# Nanobody edits against an archaeal uL30-like protein

The target is the archaeal large ribosomal subunit protein uL30-like ferredoxin-like fold domain-containing protein.

Target sequence: MILIIRISGMVDVPEKIENALFRLRLRRKYSAVLIEDSPFNEKLLKKIRNYISYGRVSEKMIEKLVTARGEGINSKKIDVKKVLESLGKKKAEELGIKPFFRLHPPRGGIESKKHVGVGKGVLGHNKKIDELLGRML

Starting nanobody, numbered sequentially along the chain: QLQLVESGGGLVQAGGSMRLSCAASGFSSDPPMGWHRQAPGKQRELVAKIILALIDLDDSVKGRFTISRDNTKNTVYLQMNSLKVEDTAVYYCAAADPGGVGIKTYWGQGTQVTVSS

Here is the predicted structure of the unmutated complex.
Amino acid sequence: MILIIRISGMVDVPEKIENALFRLRLRRKYSAVLIEDSPFNEKLLKKIRNYISYGRVSEKMIEKLVTARGEGINSKKIDVKKVLESLGKKKAEELGIKPFFRLHPPRGGIESKKHVGVGKGVLGHNKKIDELLGRML
Amino acid sequence: QLQLVESGGGLVQAGGSMRLSCAASGFSSDPPMGWHRQAPGKQRELVAKIILALIDLDDSVKGRFTISRDNTKNTVYLQMNSLKVEDTAVYYCAAADPGGVGIKTYWGQGTQVTVSS
């Protein structure tokens, strides 16, 4: 599983990019989604890499993400174990959960316009996505 | 239930044209969609992808193939012109479901395109 975190806000995002983020359920700053690691998705991520942080996320961190930020529809409690067992298999509606996560702003700060490897930049492919996610839970 | 239904494949002579269709049903609205192909004995390769006005065409088909979308029907089209024998393959529609928990890629059953010399 790849985690995608929207880093950009709404300002100065080209319309075509904003539409792509919107359709992926990345509709606000610091929203996040899980996506299958497939060739179909790889080219999408490259086209939006200047607006997101993305990378392969560990199963341990997926569990923490769902536990801390999983949100039920109509404020209902979620079944974390069932959600984890159903990843990539069922619609969020069938599980009674939202298909996206809202994350806390990253503790310790980031440079939201810089890529990984430049100061506190996190944009693009992030091999340390687990560490960034941990700062946002 | 999520389904992708391809249509429009068949036999065509080299230099001819063909249009493939892919209808997505059971998806939320307007999923990312695209086309891949697999020639006999070869690996599946991306031919064209349309993700919400982000179009990506493989270099081997640029200028000959056009991808488009009917946003009201969750249907994508692949217009194939100036067809060559090397375009012979099974063409697969692919889509992602943004309403899924962990967005998964779905694949159609494939449609055979055969280009004869």

All structures and binding effects described here come from computation, not from experiment.

## K to P at position 104

Binder K104, in CDR3, rests against target G88. Proline here is predicted to impair binding severely, and the starting design remains the baseline.

The variant cannot be placed reliably on the target, so its contacts are unknown. In the baseline, its neighbours I103 and T105 form backbone hydrogen bonds with the target, and proline's ring may prevent the conformation these require.

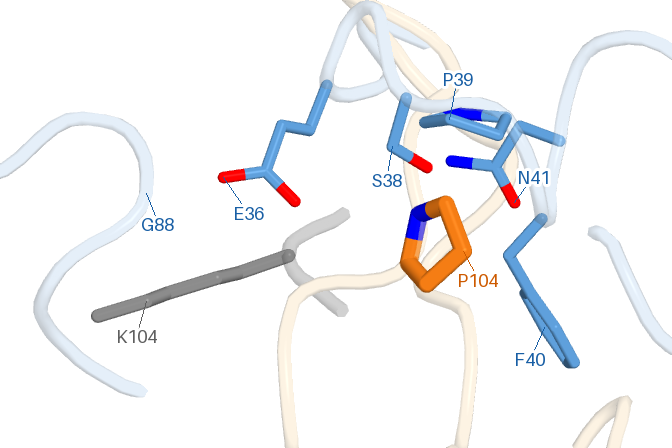
K to P at position 104, overlaid on the baseline pose, with the old side chain gray, the new one orange and target residues including E36, F40 and G88 blue. These views use one predicted model apiece and draw its polar contacts as dashes; a bond that most other predictions lack is treated as absent in the text.

## S to T at position 28 and A to F at position 53

Binder S28, in CDR1, only grazes target R25, as A53, in CDR2, does target K16. With both edits, predicted affinity is far lower, and neither is kept.

No dependable binding geometry emerges. Phenylalanine may be too bulky beside the target helix bearing K16, but the effects of the two edits cannot be separated.

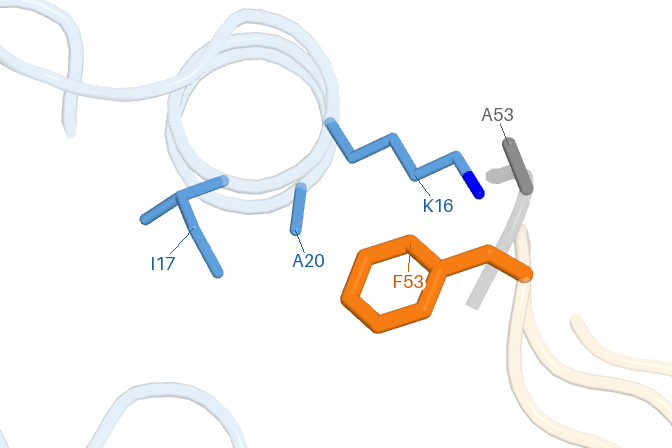
A to F at position 53, beside target K16, I17 and A20.

## I to L at position 55

In CDR2, binder I55 makes marginal contact with target K47. The modelled interface deteriorates with leucine, so isoleucine stays.

This variant's placement is also uncertain, and the contacts do not explain the loss.

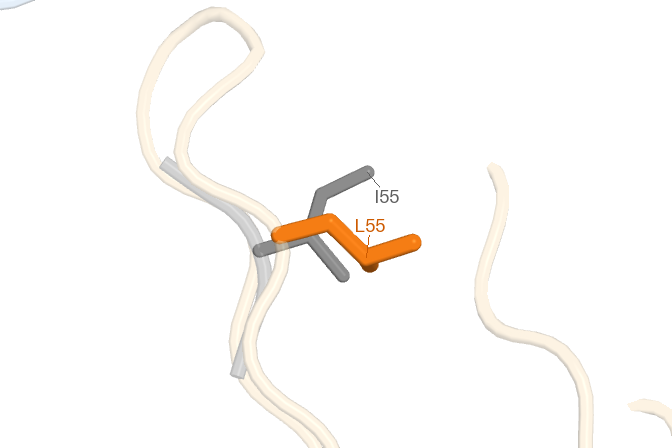
I to L at position 55, with no target residue near enough to show.

## G to L at position 102

Binder G102, in CDR3, lies just within reach of target M1, L34, L87 and G88. Leucine is predicted to improve binding greatly, and this variant becomes the baseline.

L102 nestles against those residues and target I35, probably filling a hydrophobic hollow that glycine leaves empty. Next door, binder V101 gains target V83 and F101 while losing I97 and a backbone hydrogen bond to G88. Farther away, binder D56 gains a salt bridge to target K47, and binder L2 leaves target K91.

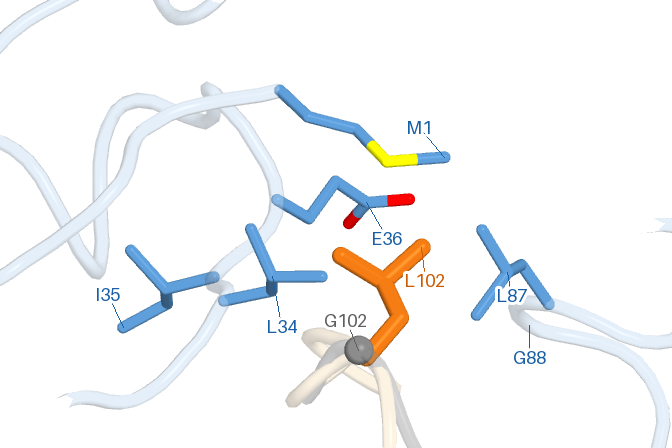
G to L at position 102, among target M1, L34, I35, L87 and G88.

## A to T at position 53

The methyl group of binder A53 now sits against target K16. Predicted affinity is higher with threonine, which is carried forward.

T53 exchanges that contact for a hydrogen bond to target N19, and binder D56 adds a salt bridge to target K43. A small polar side chain likely suits this spot because it can pair with the asparagine on the helix surface.

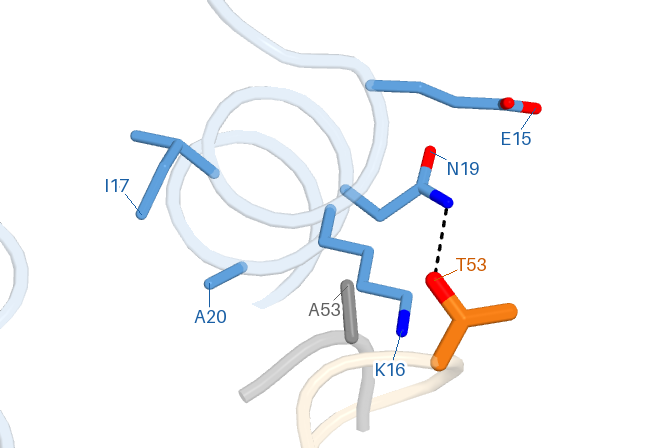
A to T at position 53, near target K16, N19 and A20.

## I to N at position 103

Binder I103, in CDR3, lays its side chain on target V33 and I35 while its backbone pairs with L34 and E36. Asparagine lowers predicted affinity, and the baseline is retained.

N103 preserves the backbone bonds and the I35 contact but no longer reaches V33. Binder V101 also loses target F101, and binder T105 loses a hydrogen bond to target N41. A short, strongly polar amide probably sheds water here without enough compensation.

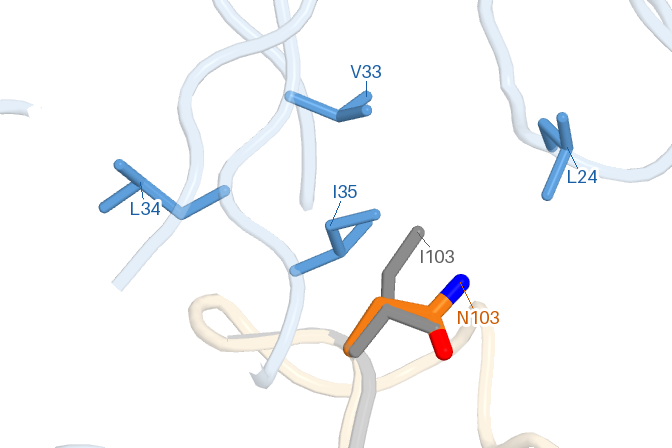
I to N at position 103, with target L24, V33, L34 and I35.

## D to I at position 56

Binder D56, in CDR2, forms salt bridges with target K43 and K47. When isoleucine replaces it, the modelled interface improves, giving a new baseline.

I56 touches both lysines and target L44. Lysine has a long hydrocarbon stem, so this helix face plausibly welcomes a nonpolar partner. Binder D58 takes over the salt bridge to K43, and binder L54 reaches K47. The gain comes despite the loss of binder D30's salt bridge to target R23 and binder T105's hydrogen bond to target N41.

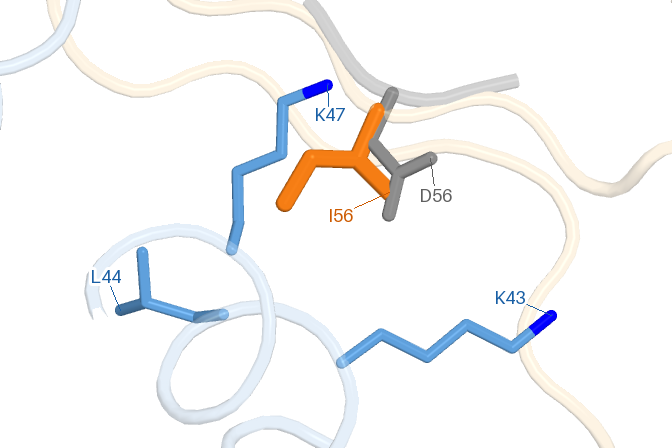
D to I at position 56, facing target K43, L44 and K47.

## A to L at position 96

In CDR3, binder A96 contacts target F40. Enlarging it to leucine is predicted to impair binding, so the edit is dropped.

L96 still touches only F40. Binder K49 loses target L44, and binder D30 swaps a backbone hydrogen bond to target R23 for a salt bridge. The added bulk finds no new partner and may crowd its neighbours.

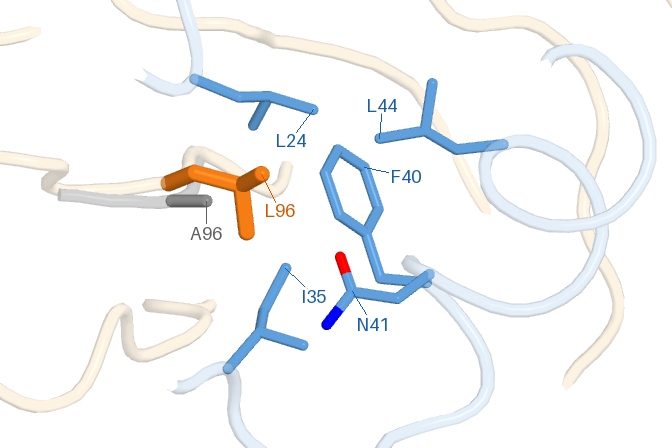
A to L at position 96, near target I35, F40, N41 and L44.

## I to L at position 51

Binder I51, in CDR2, sits among target A20, R23 and L44. With leucine the modelled interface deteriorates sharply, and the baseline stands.

L51 reaches the same residues. Elsewhere, binder P32 loses target R23 and binder L54 loses target K16, while binder D30 gains a salt bridge to R23. These shifts do not clearly explain so large a loss. The site may prefer a side chain that branches at the beta carbon, next to the backbone.

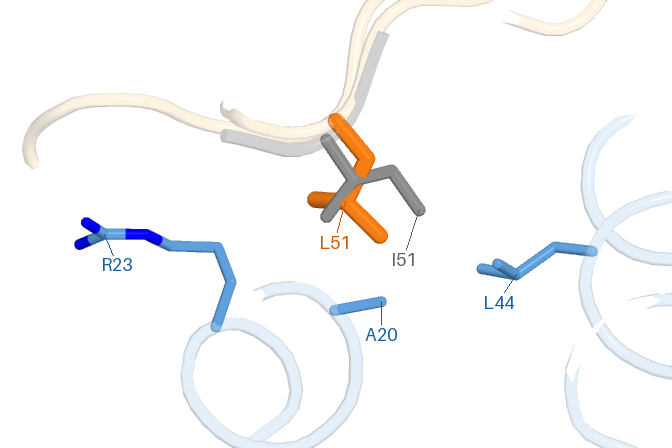
I to L at position 51, among target A20, R23 and L44.

## G to R at position 99

Binder G99, in CDR3, shares a backbone hydrogen bond with target A92. Arginine leaves predicted affinity essentially unchanged, and glycine is kept.

The backbone bond survives, and R99 leans on target K91, which loses its hydrogen bond to the backbone of binder G26. That loss and the proximity of two positive charges may cancel the added contact.

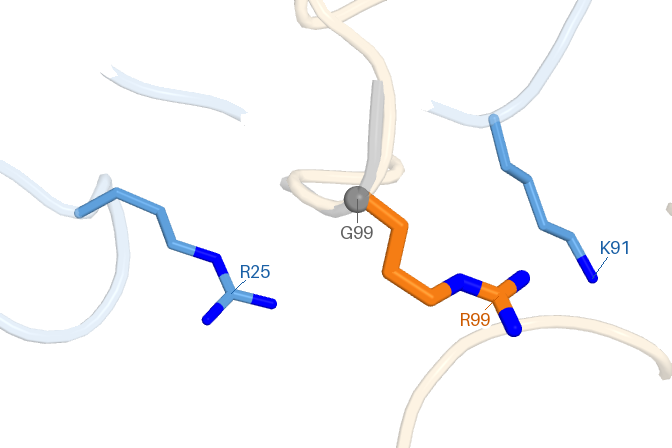
G to R at position 99, beside target R25 and K91.

## V to K at position 101

Target V83, L87, A92 and F101 surround binder V101 in CDR3. Predicted affinity is much lower with lysine, so valine remains.

K101 keeps target L87 and F101, trades V83 and A92 for I97 and P99, and hydrogen-bonds to the target backbone at K98 and F100. Binder K104 loses target G88, while binder P98 gains target R23. The new hydrogen bonds probably cannot repay the cost of putting a charge in a hydrophobic pocket.

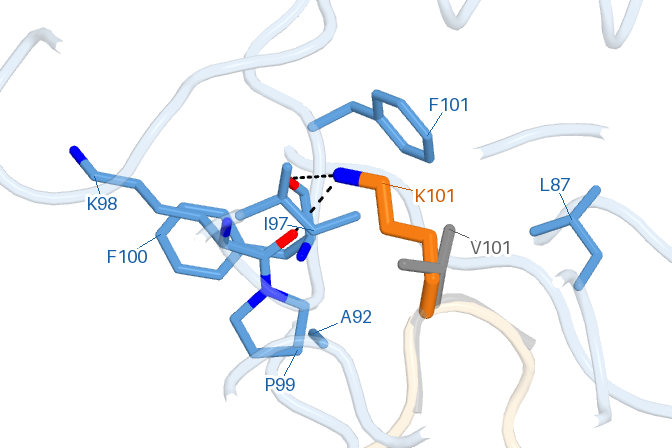
V to K at position 101, with target L87, A92, I97, K98, P99, F100 and F101.

## T to N at position 53

Binder T53 hydrogen-bonds to target N19. Asparagine is predicted neither to improve nor to impair binding appreciably, and the baseline keeps threonine.

N53 also bonds to N19 and adds contact with target K16. Either compact polar residue seems able to serve this site.

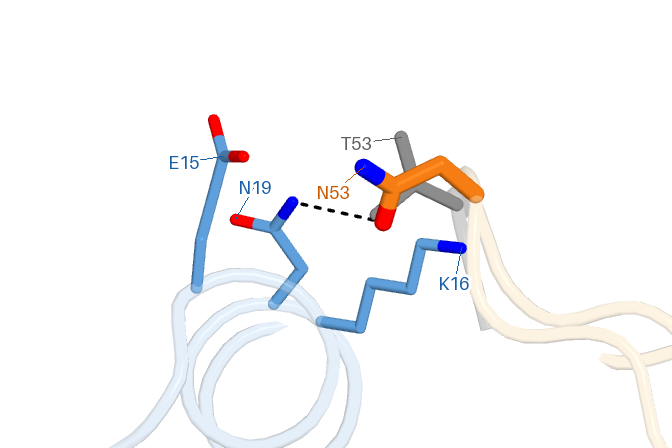
T to N at position 53, near target E15, K16 and N19.

## I to L at position 103

In the current baseline, binder I103 touches target L24, V33 and I35 and pairs with the backbone of L34 and E36. The modelled interface is about as good with leucine, which is not adopted.

L103 retains the backbone bonds and I35 but gives up L24 and V33, and binder V101 loses target V83. This suggests that losing V33 is not enough to explain the earlier asparagine result.

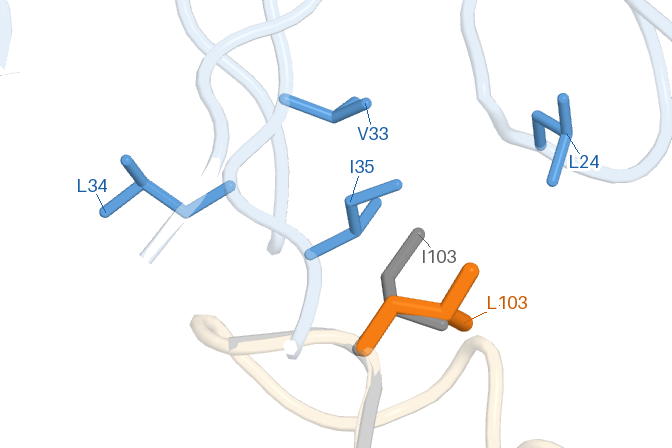
I to L at position 103, against target L24, V33, L34 and I35.

## I to V at position 51 and P to V at position 98

Binder I51 contacts target A20, R23 and L44, and the backbone of binder P98, in CDR3, hydrogen-bonds to target R25. Together the edits are predicted to improve binding, and both enter the baseline.

Each valine keeps its predecessor's contacts, and binder T105 loses a hydrogen bond to target S38, so the contacts do not account for the gain. V51 preserves beta branching and V98 may relax the loop, but neither can be credited alone.

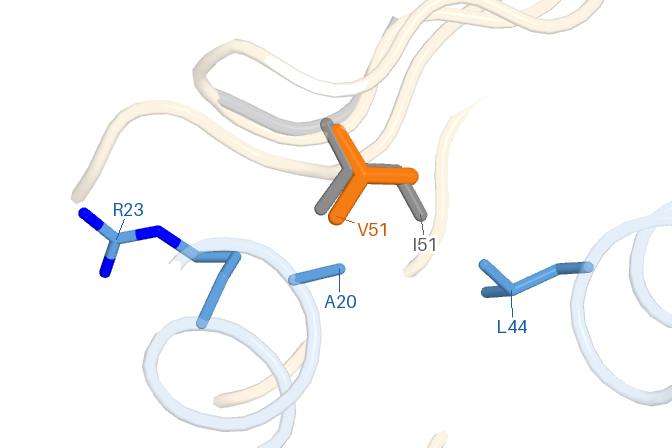
I to V at position 51, among target A20, R23 and L44.

## I to H at position 103

Binder I103 now rests on target V33 and I35, with its backbone still paired to L34 and E36. Predicted affinity holds roughly steady with histidine, and isoleucine stays.

H103 maintains these interactions and adds a hydrogen bond to the backbone of target P99. Binder T105 regains its bond to target S38, while binder K104 loses one to target G88. Unlike asparagine, histidine may offset its polarity by offering a broad ring and finding a polar partner.

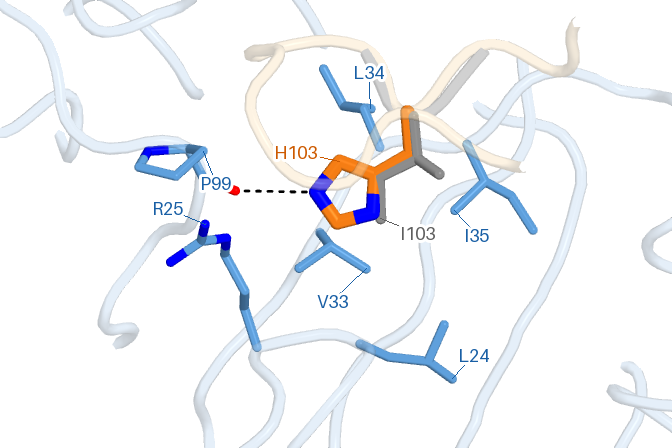
I to H at position 103, with target V33, L34, I35 and P99.

## The final design and what the target wants

The best design combines G to L at position 102, A to T at position 53, D to I at position 56, I to V at position 51 and P to V at position 98. Its predicted affinity is far higher than that of the start, and its interface is modelled with confidence.

Final sequence: QLQLVESGGGLVQAGGSMRLSCAASGFSSDPPMGWHRQAPGKQRELVAKIVLTLIILDDSVKGRFTISRDNTKNTVYLQMNSLKVEDTAVYYCAAADVGGVLIKTYWGQGTQVTVSS

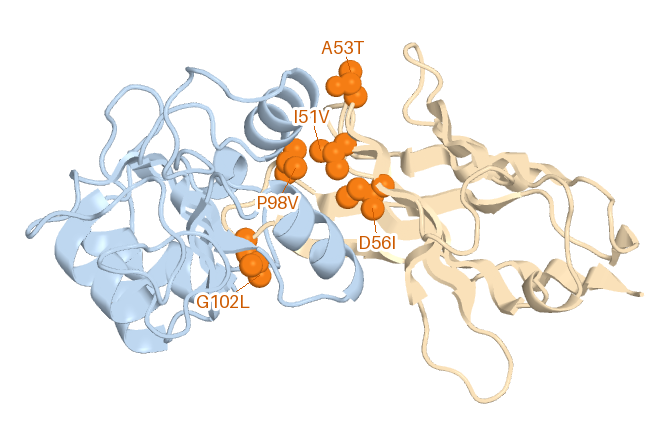
The final complex, with the target pale blue, the binder pale orange and side chains that differ from the start as orange spheres.

In binder CDR3, the predictions favor hydrophobic side chains at positions 101 and 102, with valine and leucine occupying the patch around target L87. Position 103 pairs with the target backbone at L34 and E36 and accepts isoleucine, leucine or histidine. Binder H36, K49, A94, T105 and W107 gather around target F40, although no variant tests them.

In CDR2, the predictions favor a beta-branched residue at 51, a compact hydrogen-bonding residue at 53 facing target N19, and a nonpolar residue at 56 against target K43, L44 and K47.

They argue against lysine at binder position 101, asparagine at 103, proline at 104, and leucine at 51, 55 or 96. Phenylalanine at 53 is also suspect, though it appears only alongside another edit.